Designing a minibinder against the UPF0102 protein D7U36_12575

Target, from Propionibacteriaceae: MSTGSADTRSLGRRGEDLAADYLERLGWRILDRNWRCSAGEVDLVAHDPGEDAVVLVEVKYRTGTGYGSPLEAITHTKRRHLRAVCGAWLRGHRAGLAAGTRVRVDALGIVKTPGRRAEFTHVRGLA

Starting binder, 64 residues: NREREIKKREKQHEKLAKKNPKLKRDVEKLKREMKRKGLSPKEQRARLFRLYDAYLQEEFQKEQ

A model of the two together, with the target as the first chain:
């Protein structure tokens, strides 16, 4: 049954693809997408070469003419969950990281209004 | 491998600054500030990359 599941997944993939394009334009390398653990999930994992850091990136994508930053949807509870996901990621990947590699969480807000360019808000060090 | 990634990015940064006089001035200003403060090479790279990232964000925004 085509209930819009594909449409919903396509919209979510649209936001994630825009975020990946943005990060790659900065010269970051995408390491993983939709990484999951018992504590939760994160949209993207990337490497920031300037700071030699692995960055877990939470993406908030909004279409339309709504007001306010899409990042306002990142609640205190979500920040706590992202911190837990970051810890889990580090524990599972520590052996494969070069010594001294830092791990960080960022948020990336994207607003796409039809007929207009997408607008990006990048908050470094959310958790 | 990280060193190659960093050098590749720095080369791209040089090309960007050649095309953008304001960025070139901002980079020169930042370099003077960091020299005055005695920041380590790693700290200097992080700050420079962040400055270039801001300009790249603006360019990417305009292209979308």
């Amino acid at each position: 049954m085509s209930t819009g599941s594909a449409d919903t997944r396509s919209l979510g993939r649209r936001g994630e693809d825009l975020a990946a394009d943005y990060l790659e334009r900065l010269g970051w390398r995408i390491l993983d997408r939709n990484w999951r653990c018992s504590a939760g999930e994160v949209d993207l994992v990337a490497h920031d070469p300037g700071e030699d850091a692995v960055v877990l990136v939470e993406v908030k994508y909004r279409t339309g003419t709504g007001y306010g930053s899409p990042l306002e949807a990142i609640t205190h509870t979500k920040r706590r969950h992202l911190r837990a996901v970051c810890g889990a990621w580090l524990r599972g990947h520590r052996a494969g990281l070069a010594a001294g590699t830092r791990v960080r969480v960022d948020a990336l807000g994207i607003v796409k209004t039809p007929g207009r360019r997408a607008e990006f808000t990048h908050v470094r060090g959310l958790a | 491998n990280r060193e190659r990634e960093i050098k590749k990015r720095e080369k791209q940064h040089e090309k960007l600054a050649k095309k953008n006089p304001k960025l070139k001035r901002d980079v020169e200003k930042l370099k003077r500030e960091m020299k005055r403060k005695g920041l380590s090479p790693k700290e200097q790279r992080a700050r420079l990359f962040r400055l270039y990232d801001a300009y790249l964000q603006e360019e990417f925004q305009k292209e979308q």

The site combines a target helix carrying Leu18, Asp21, Tyr22, Arg25 and Leu26, strand residues including Leu31, His47, Phe120 and Arg124, and a loop running through Pro49, Gly50 and Glu51. The binder meets it with its N-terminal loop, helix 1 and helix 3. All structures and binding effects described here, however believable, are computed predictions and have not been measured.

Substitutions always refer to the binder. Each variant is made from, and compared with, the template, meaning the best design up to that point. The starting binder is the first template.

The first variant is p.Arg2Phe, and its predicted effect is positive. Arg2, in the binder's N-terminal loop, forms a salt bridge with target Asp52 and a hydrogen bond to target Thr101. Phenylalanine instead rests against target Leu31 and His47, while binder Ile6 settles onto the target's His47, Pro49 and Asp52. Polar links from binder Glu5, Arg50 and Gln57 also disappear, so the added nonpolar packing seems to outweigh several losses. This variant becomes the template.

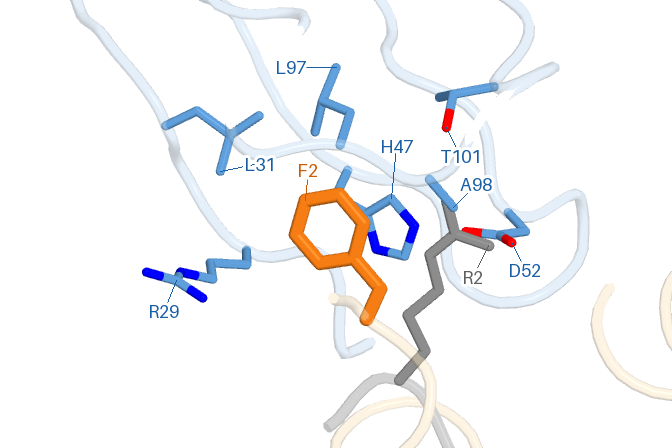
Position 2 in p.Arg2Phe, with the old side chain gray, the new one orange and target residues, including Leu31, His47, Asp52 and Thr101, blue. Each close-up shows one of several predicted models, with close polar atoms joined by dashes; the description keeps to bonds found in a majority of the models.

For p.Lys24Arg, in helix 2, the predicted effect is strongly negative. Neither side chain makes a lasting contact with the target, and the charge is conserved. Binder Ile6 leaves target His47 and binder Arg9 reaches target Leu26, but these shifts do not explain so large a drop. Lys24 stays.

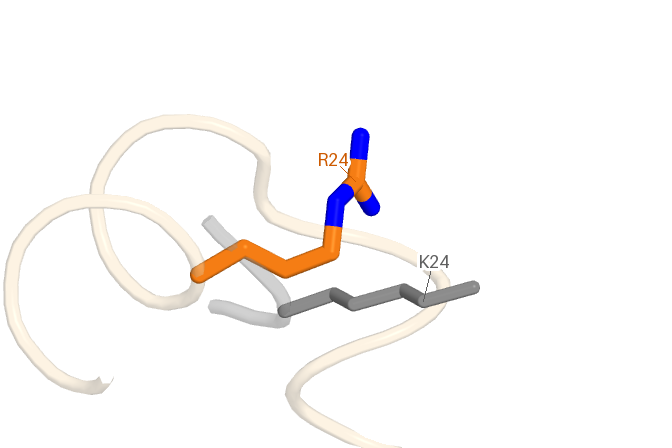
The p.Lys24Arg substitution, with no target residue near enough to draw.

The substitution p.Phe60Leu has a strongly negative predicted effect. Phe60, in helix 3, lies against Asp21, Tyr22 and Arg25 of the target helix and also against target Phe120. With leucine, the binder has no reliable placement on the target. Being hydrophobic is apparently not enough here: a broad, flat ring may be needed to span the helix and the neighboring strand.

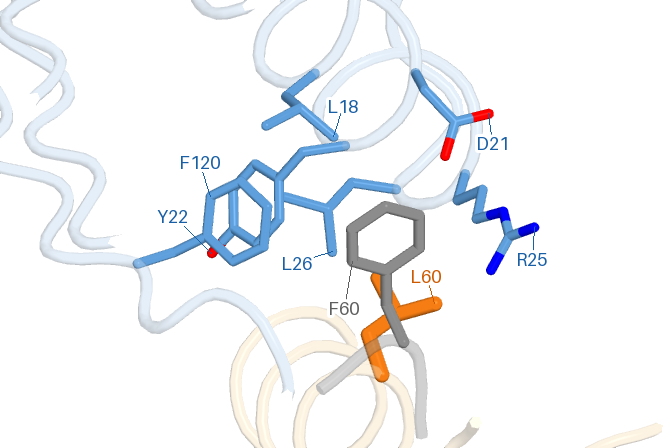
The p.Phe60Leu substitution among target Leu18, Asp21, Tyr22, Arg25, Leu26 and Phe120.

With p.Gln61Asn, the predicted effect is strongly negative. In the template, Gln61 of helix 3 hydrogen-bonds to the target backbone at Ala118 and Phe120. Asparagine offers the same amide on a side chain one carbon shorter, and the complex can no longer be modelled with confidence. A likely reason is that the shorter side chain cannot reach that backbone.

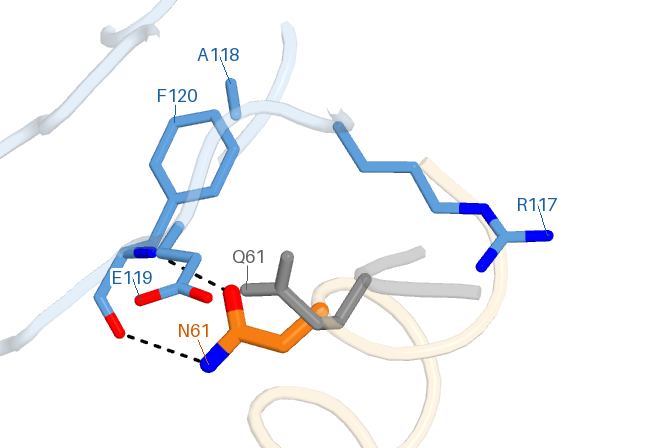
The p.Gln61Asn substitution beside target Arg117, Ala118, Glu119 and Phe120.

The combination p.Glu5Ser/p.Arg50Tyr/p.Asp53Tyr/p.Lys62Asp gives a strongly negative predicted effect, and no dependable binding pose emerges. It removes the salt bridges from binder Glu5 to target Arg29 and from binder Asp53 to target Arg124. It also replaces Arg50, which lies against that same arginine, and Lys62, which only grazes target Arg117. Lost charge pairing and crowding by the tyrosines are both plausible causes, but no single substitution can be blamed.

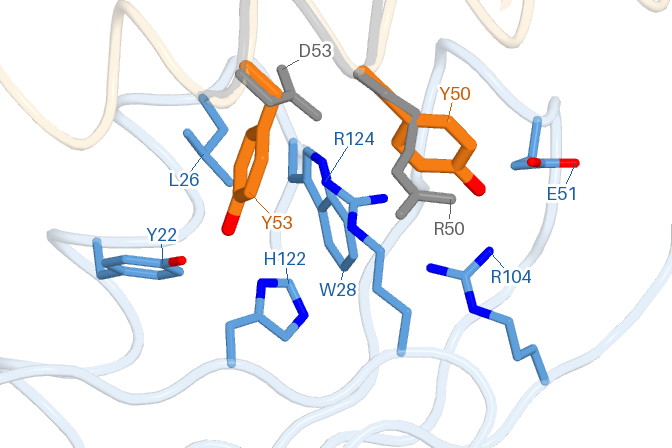
The p.Arg50Tyr and p.Asp53Tyr substitutions near target Leu26, Trp28, Glu51 and Arg124, with the variant overlaid on the template's pose.

For p.Asn1Glu/p.Arg45Glu/p.Asp53Glu/p.Gln61Met, the predicted effect is strongly negative, and the binder docks in a different way. Glu53 now hydrogen-bonds to target Tyr22 and touches target Leu26, without the bridge that Asp53 makes to target Arg124. The hydrogen bond from Arg45 to the backbone of target Gly50 is gone, with Glu45 just brushing target Arg25. Met61 has no stable partner, and position 1 has none before or after. Since the whole pose moves, these contacts say little about each substitution alone.

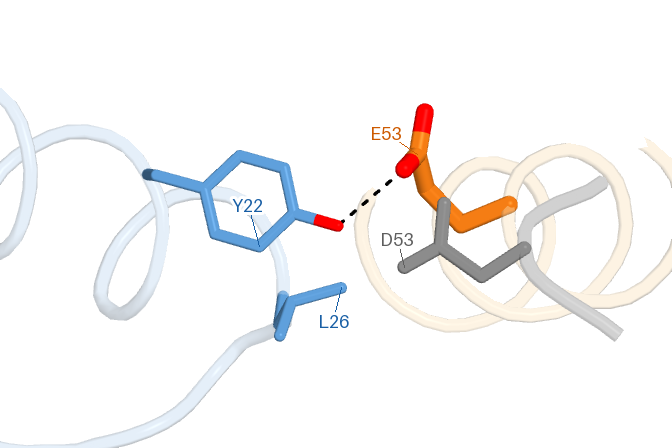
The p.Asp53Glu substitution with target Tyr22 and Leu26, the old binder overlaid on the new pose.

The predicted effect of p.Leu56Asp is negative. Leu56, in helix 3, sits against target Leu26. Aspartate gives up that contact and forms a salt bridge with target Arg25, while binder Ile6 loses target His47 and binder Gln61 loses its bond to target Ala118. An ion pair at the surface competes with water and probably cannot repay the loss of leucine against leucine. The template keeps Leu56.

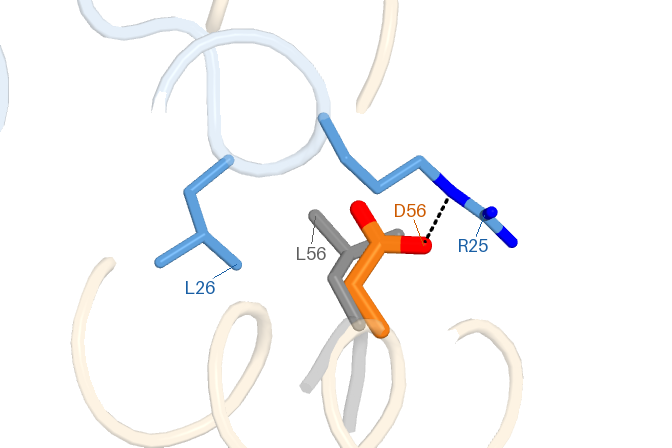
The p.Leu56Asp substitution next to target Arg25 and Leu26.

In p.Ala46Arg/p.Arg50Lys/p.Asp53Ser/p.Gln57Pro, all the substitutions fall in helix 3, and the predicted effect is strongly negative. No trustworthy pose is found. In the template, Ala46 skims target Gly50 and Glu51, Arg50 and Asp53 meet target Arg124, and Gln57 hydrogen-bonds to target Tyr22. Serine cannot keep the Asp53 salt bridge, and proline, lacking a backbone NH, tends to break helices. Either could contribute, but this variant does not separate them from the other changes.

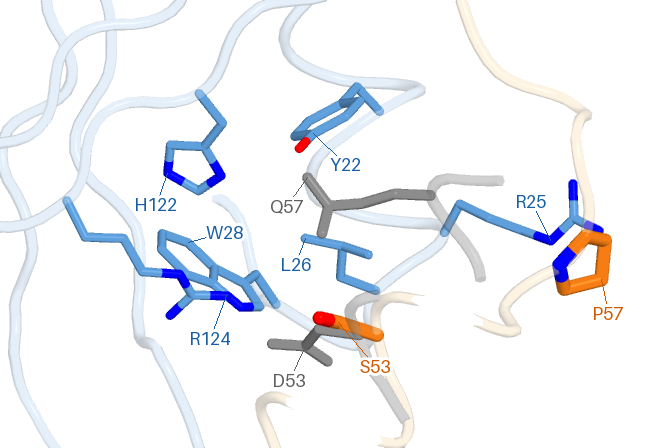
The p.Asp53Ser and p.Gln57Pro substitutions near target Tyr22, Leu26, Trp28 and Arg124, with the variant overlaid on the template's pose.

On its own, p.Arg45Ser has a strongly negative predicted effect. Arg45 reaches from helix 3 to hydrogen-bond with the backbone of target Gly50, whereas serine hardly meets that residue. Binder Asp53 also slips off target Leu26, and binder Ile6 off target His47, although binder Arg50 regains a salt bridge with target Glu51. The long hydrogen-bond donor appears to help seat the binder against this loop.

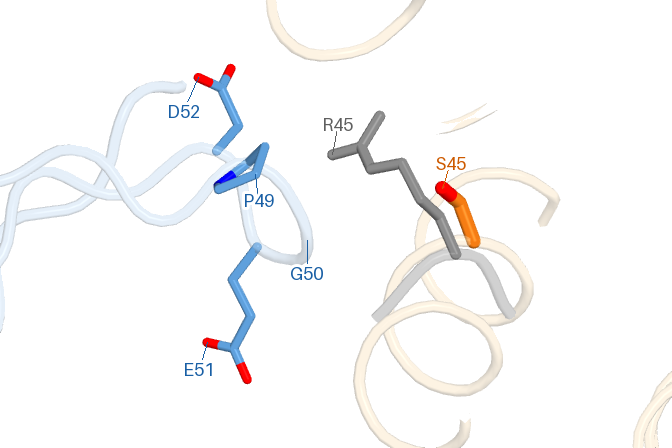
The p.Arg45Ser substitution beside target Pro49, Gly50, Glu51 and Asp52.

Next comes p.Arg50Gln, whose predicted effect is strongly negative. Arg50, in helix 3, lies against target Arg124 despite their shared positive charge. Glutamine removes the apparent repulsion but also the packing, leaving only a faint contact with target Glu51, and binder Ile6 loses target His47. Arginines can stack through their flat guanidinium groups, particularly with acidic residues nearby, which may be why this pairing is worth keeping.

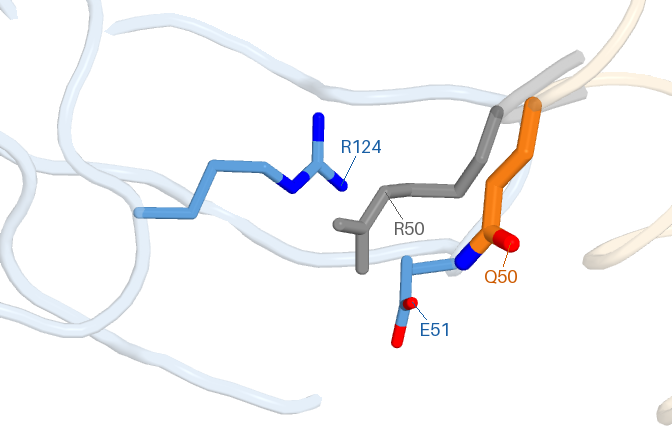
The p.Arg50Gln substitution with target Glu51 and Arg124.

For p.Gln61Glu, the predicted effect is positive. Glutamate keeps the hydrogen bond to the backbone of target Phe120, loses the one to target Ala118, and packs against both residues. Binder Gln57 now bonds to and touches target Phe120, and binder Glu58 pairs with target Arg117, although binder Gln64 loses its packing. Unlike asparagine, glutamate preserves glutamine's length, and its carboxylate may be a better acceptor for a backbone NH. The variant becomes the template, carrying Phe2 and Glu61.

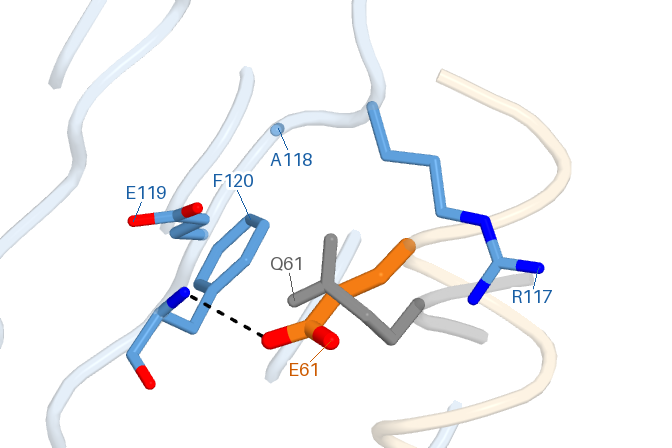
The p.Gln61Glu substitution beside target Arg117, Ala118, Glu119 and Phe120.

The variant p.Phe49Lys shows a strongly negative predicted effect. Phe49, in helix 3, covers target Pro49 and Gly50. Lysine keeps Gly50, touches target Glu51 and forms a salt bridge with target Asp48, but it leaves the proline and brings its charge close to target Arg124. Binder Arg45 and Arg9 lose their hydrogen bonds to the target backbone at Gly50 and Arg25, respectively. Despite its acidic residues, this stretch seems better served by an aromatic face.

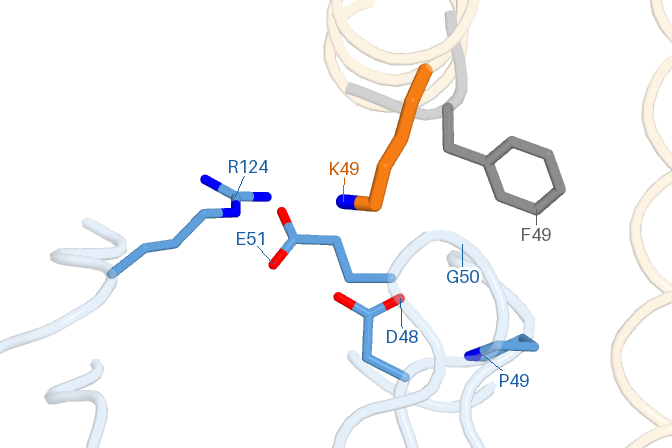
The p.Phe49Lys substitution among target Asp48, Pro49, Gly50, Glu51 and Arg124.

With p.Asp53Ile, the predicted effect is strongly negative, and the binder's position becomes uncertain. Asp53, in helix 3, both touches target Leu26 and pairs with target Arg124. Isoleucine might suit the leucine, but it cannot balance the arginine, which also has binder Arg50 beside it. Charge probably matters here, though the different pose of the earlier Glu53 combination leaves open whether any acid would do.

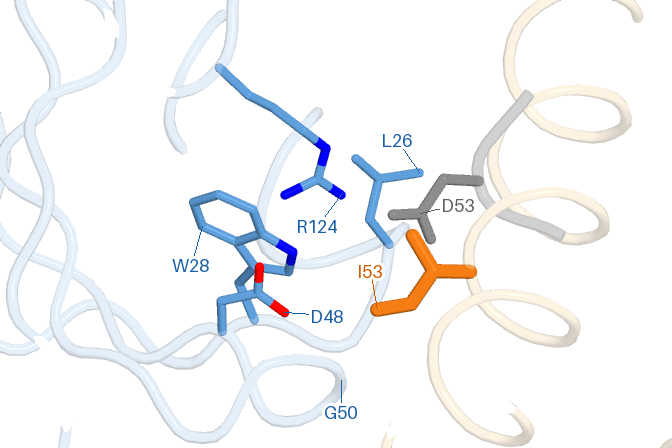
The p.Asp53Ile substitution near target Leu26, Trp28, Asp48, Gly50 and Arg124.

The reversion p.Phe2Arg has a negative predicted effect. Arginine restores the salt bridge with target Asp52 and abandons target Leu31 and His47. Binder Ile6 also comes off target Asp52, and binder Phe49 off target Pro49. The preference for the ring therefore holds with Glu61 present, and Phe2 remains.

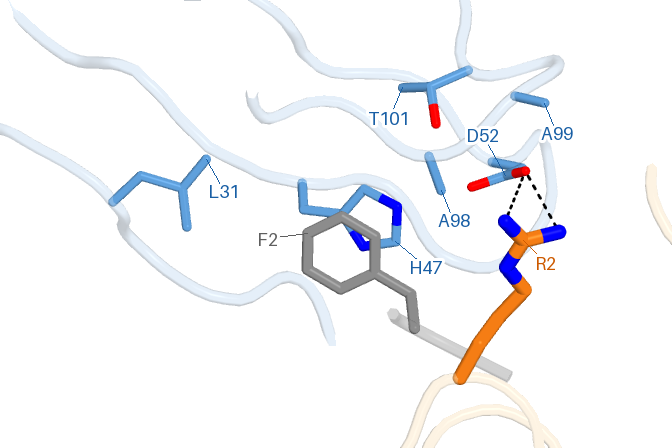
The p.Phe2Arg substitution near target Leu31, His47, Asp52 and Thr101.

Together, p.Lys8Ala/p.Gln12Ser/p.Gln44Met/p.Gln57Ala have a positive predicted effect. Positions 8 and 12 in helix 1 and position 44 in helix 3 make no consistent target contact before or after. Ala57 still touches target Tyr22 but loses the hydrogen bonds that glutamine makes to Tyr22 and the target's Phe120 backbone. Binder Asp53 gains a hydrogen bond to target Trp28, and the backbone of binder Lys62 gains one to target Arg117, while binder Arg9 and Glu58 lose polar links. Alanine may stabilize the helices or allow a closer fit, but the gain cannot be assigned to one substitution. All four enter the template.

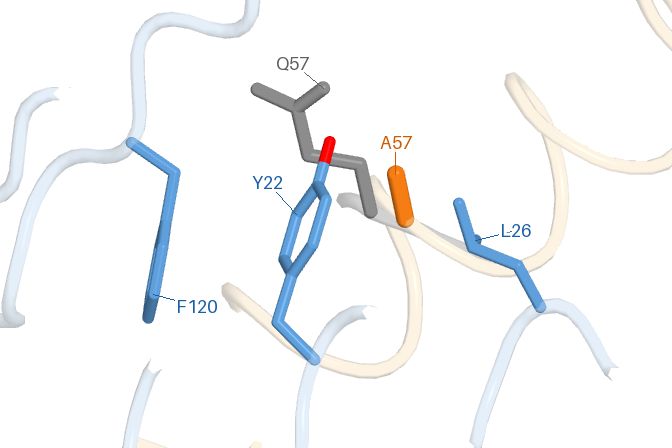
The p.Gln57Ala substitution with target Tyr22, Leu26 and Phe120.

For p.Ile6Met/p.Arg9Met/p.Arg45Phe/p.Arg50Met, the predicted effect is strongly negative, with no well-defined complex. In the template, Ile6 rests on target Pro49 and Asp52, Arg9 on target Gly27 and Pro49, and Arg50 on target Arg124, while Arg45 bonds to the target's Gly50 backbone. The result agrees with the earlier single substitutions at 45 and 50, but cannot show what Met6 or Met9 would do alone.

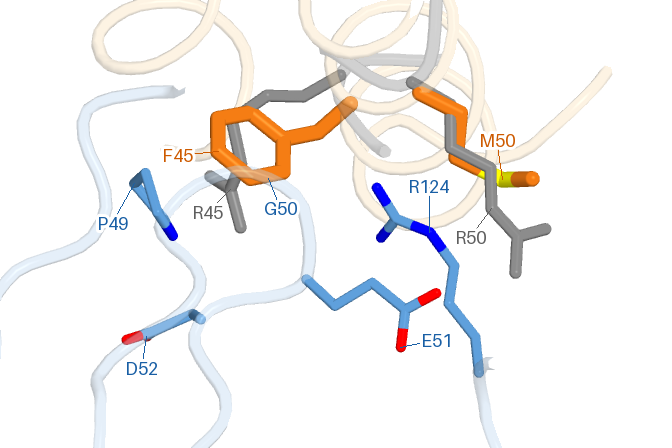
The p.Arg45Phe and p.Arg50Met substitutions near target Pro49, Gly50, Glu51 and Arg124, with the variant overlaid on the template's pose.

The best design overall is p.Arg2Phe/p.Lys8Ala/p.Gln12Ser/p.Gln44Met/p.Gln57Ala/p.Gln61Glu. It is predicted to be far better than the starting binder, and its interface is modelled with confidence.

Final sequence: NFEREIKAREKSHEKLAKKNPKLKRDVEKLKREMKRKGLSPKEMRARLFRLYDAYLAEEFEKEQ

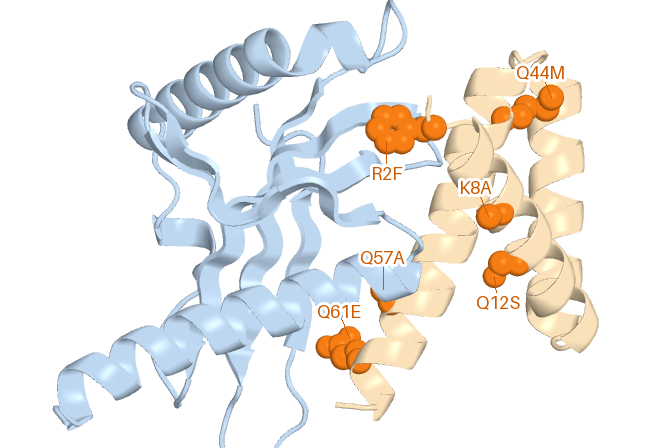
The whole final complex, with the target pale blue, the binder pale orange and side chains that differ from the start as orange spheres.

Against this target, the predictions favor nonpolar packing at several separate spots: binder Phe2 on target Leu31 and His47, Phe49 on the target's Pro49 and Gly50, Leu56 on target Leu26, and Phe60 across the target helix and Phe120. They also favor polar side chains with the proper reach: binder Arg45 for the target's Gly50 backbone, Glu61 for its Phe120 backbone, and Asp53 with Arg50 at target Arg124. Alanine is accommodated at binder position 57, at least with its accompanying substitutions. Binder Glu5 and Glu63 pair with target Arg29 and Arg25, though neither is tested alone.

The predictions disfavor trading the packing at binder positions 2, 49 or 56 for a salt bridge, shrinking the side chains at 45, 60 or 61, and removing the charge at 50 or 53. They also favor leaving binder Lys24 as it is, although it makes no lasting contact with the target.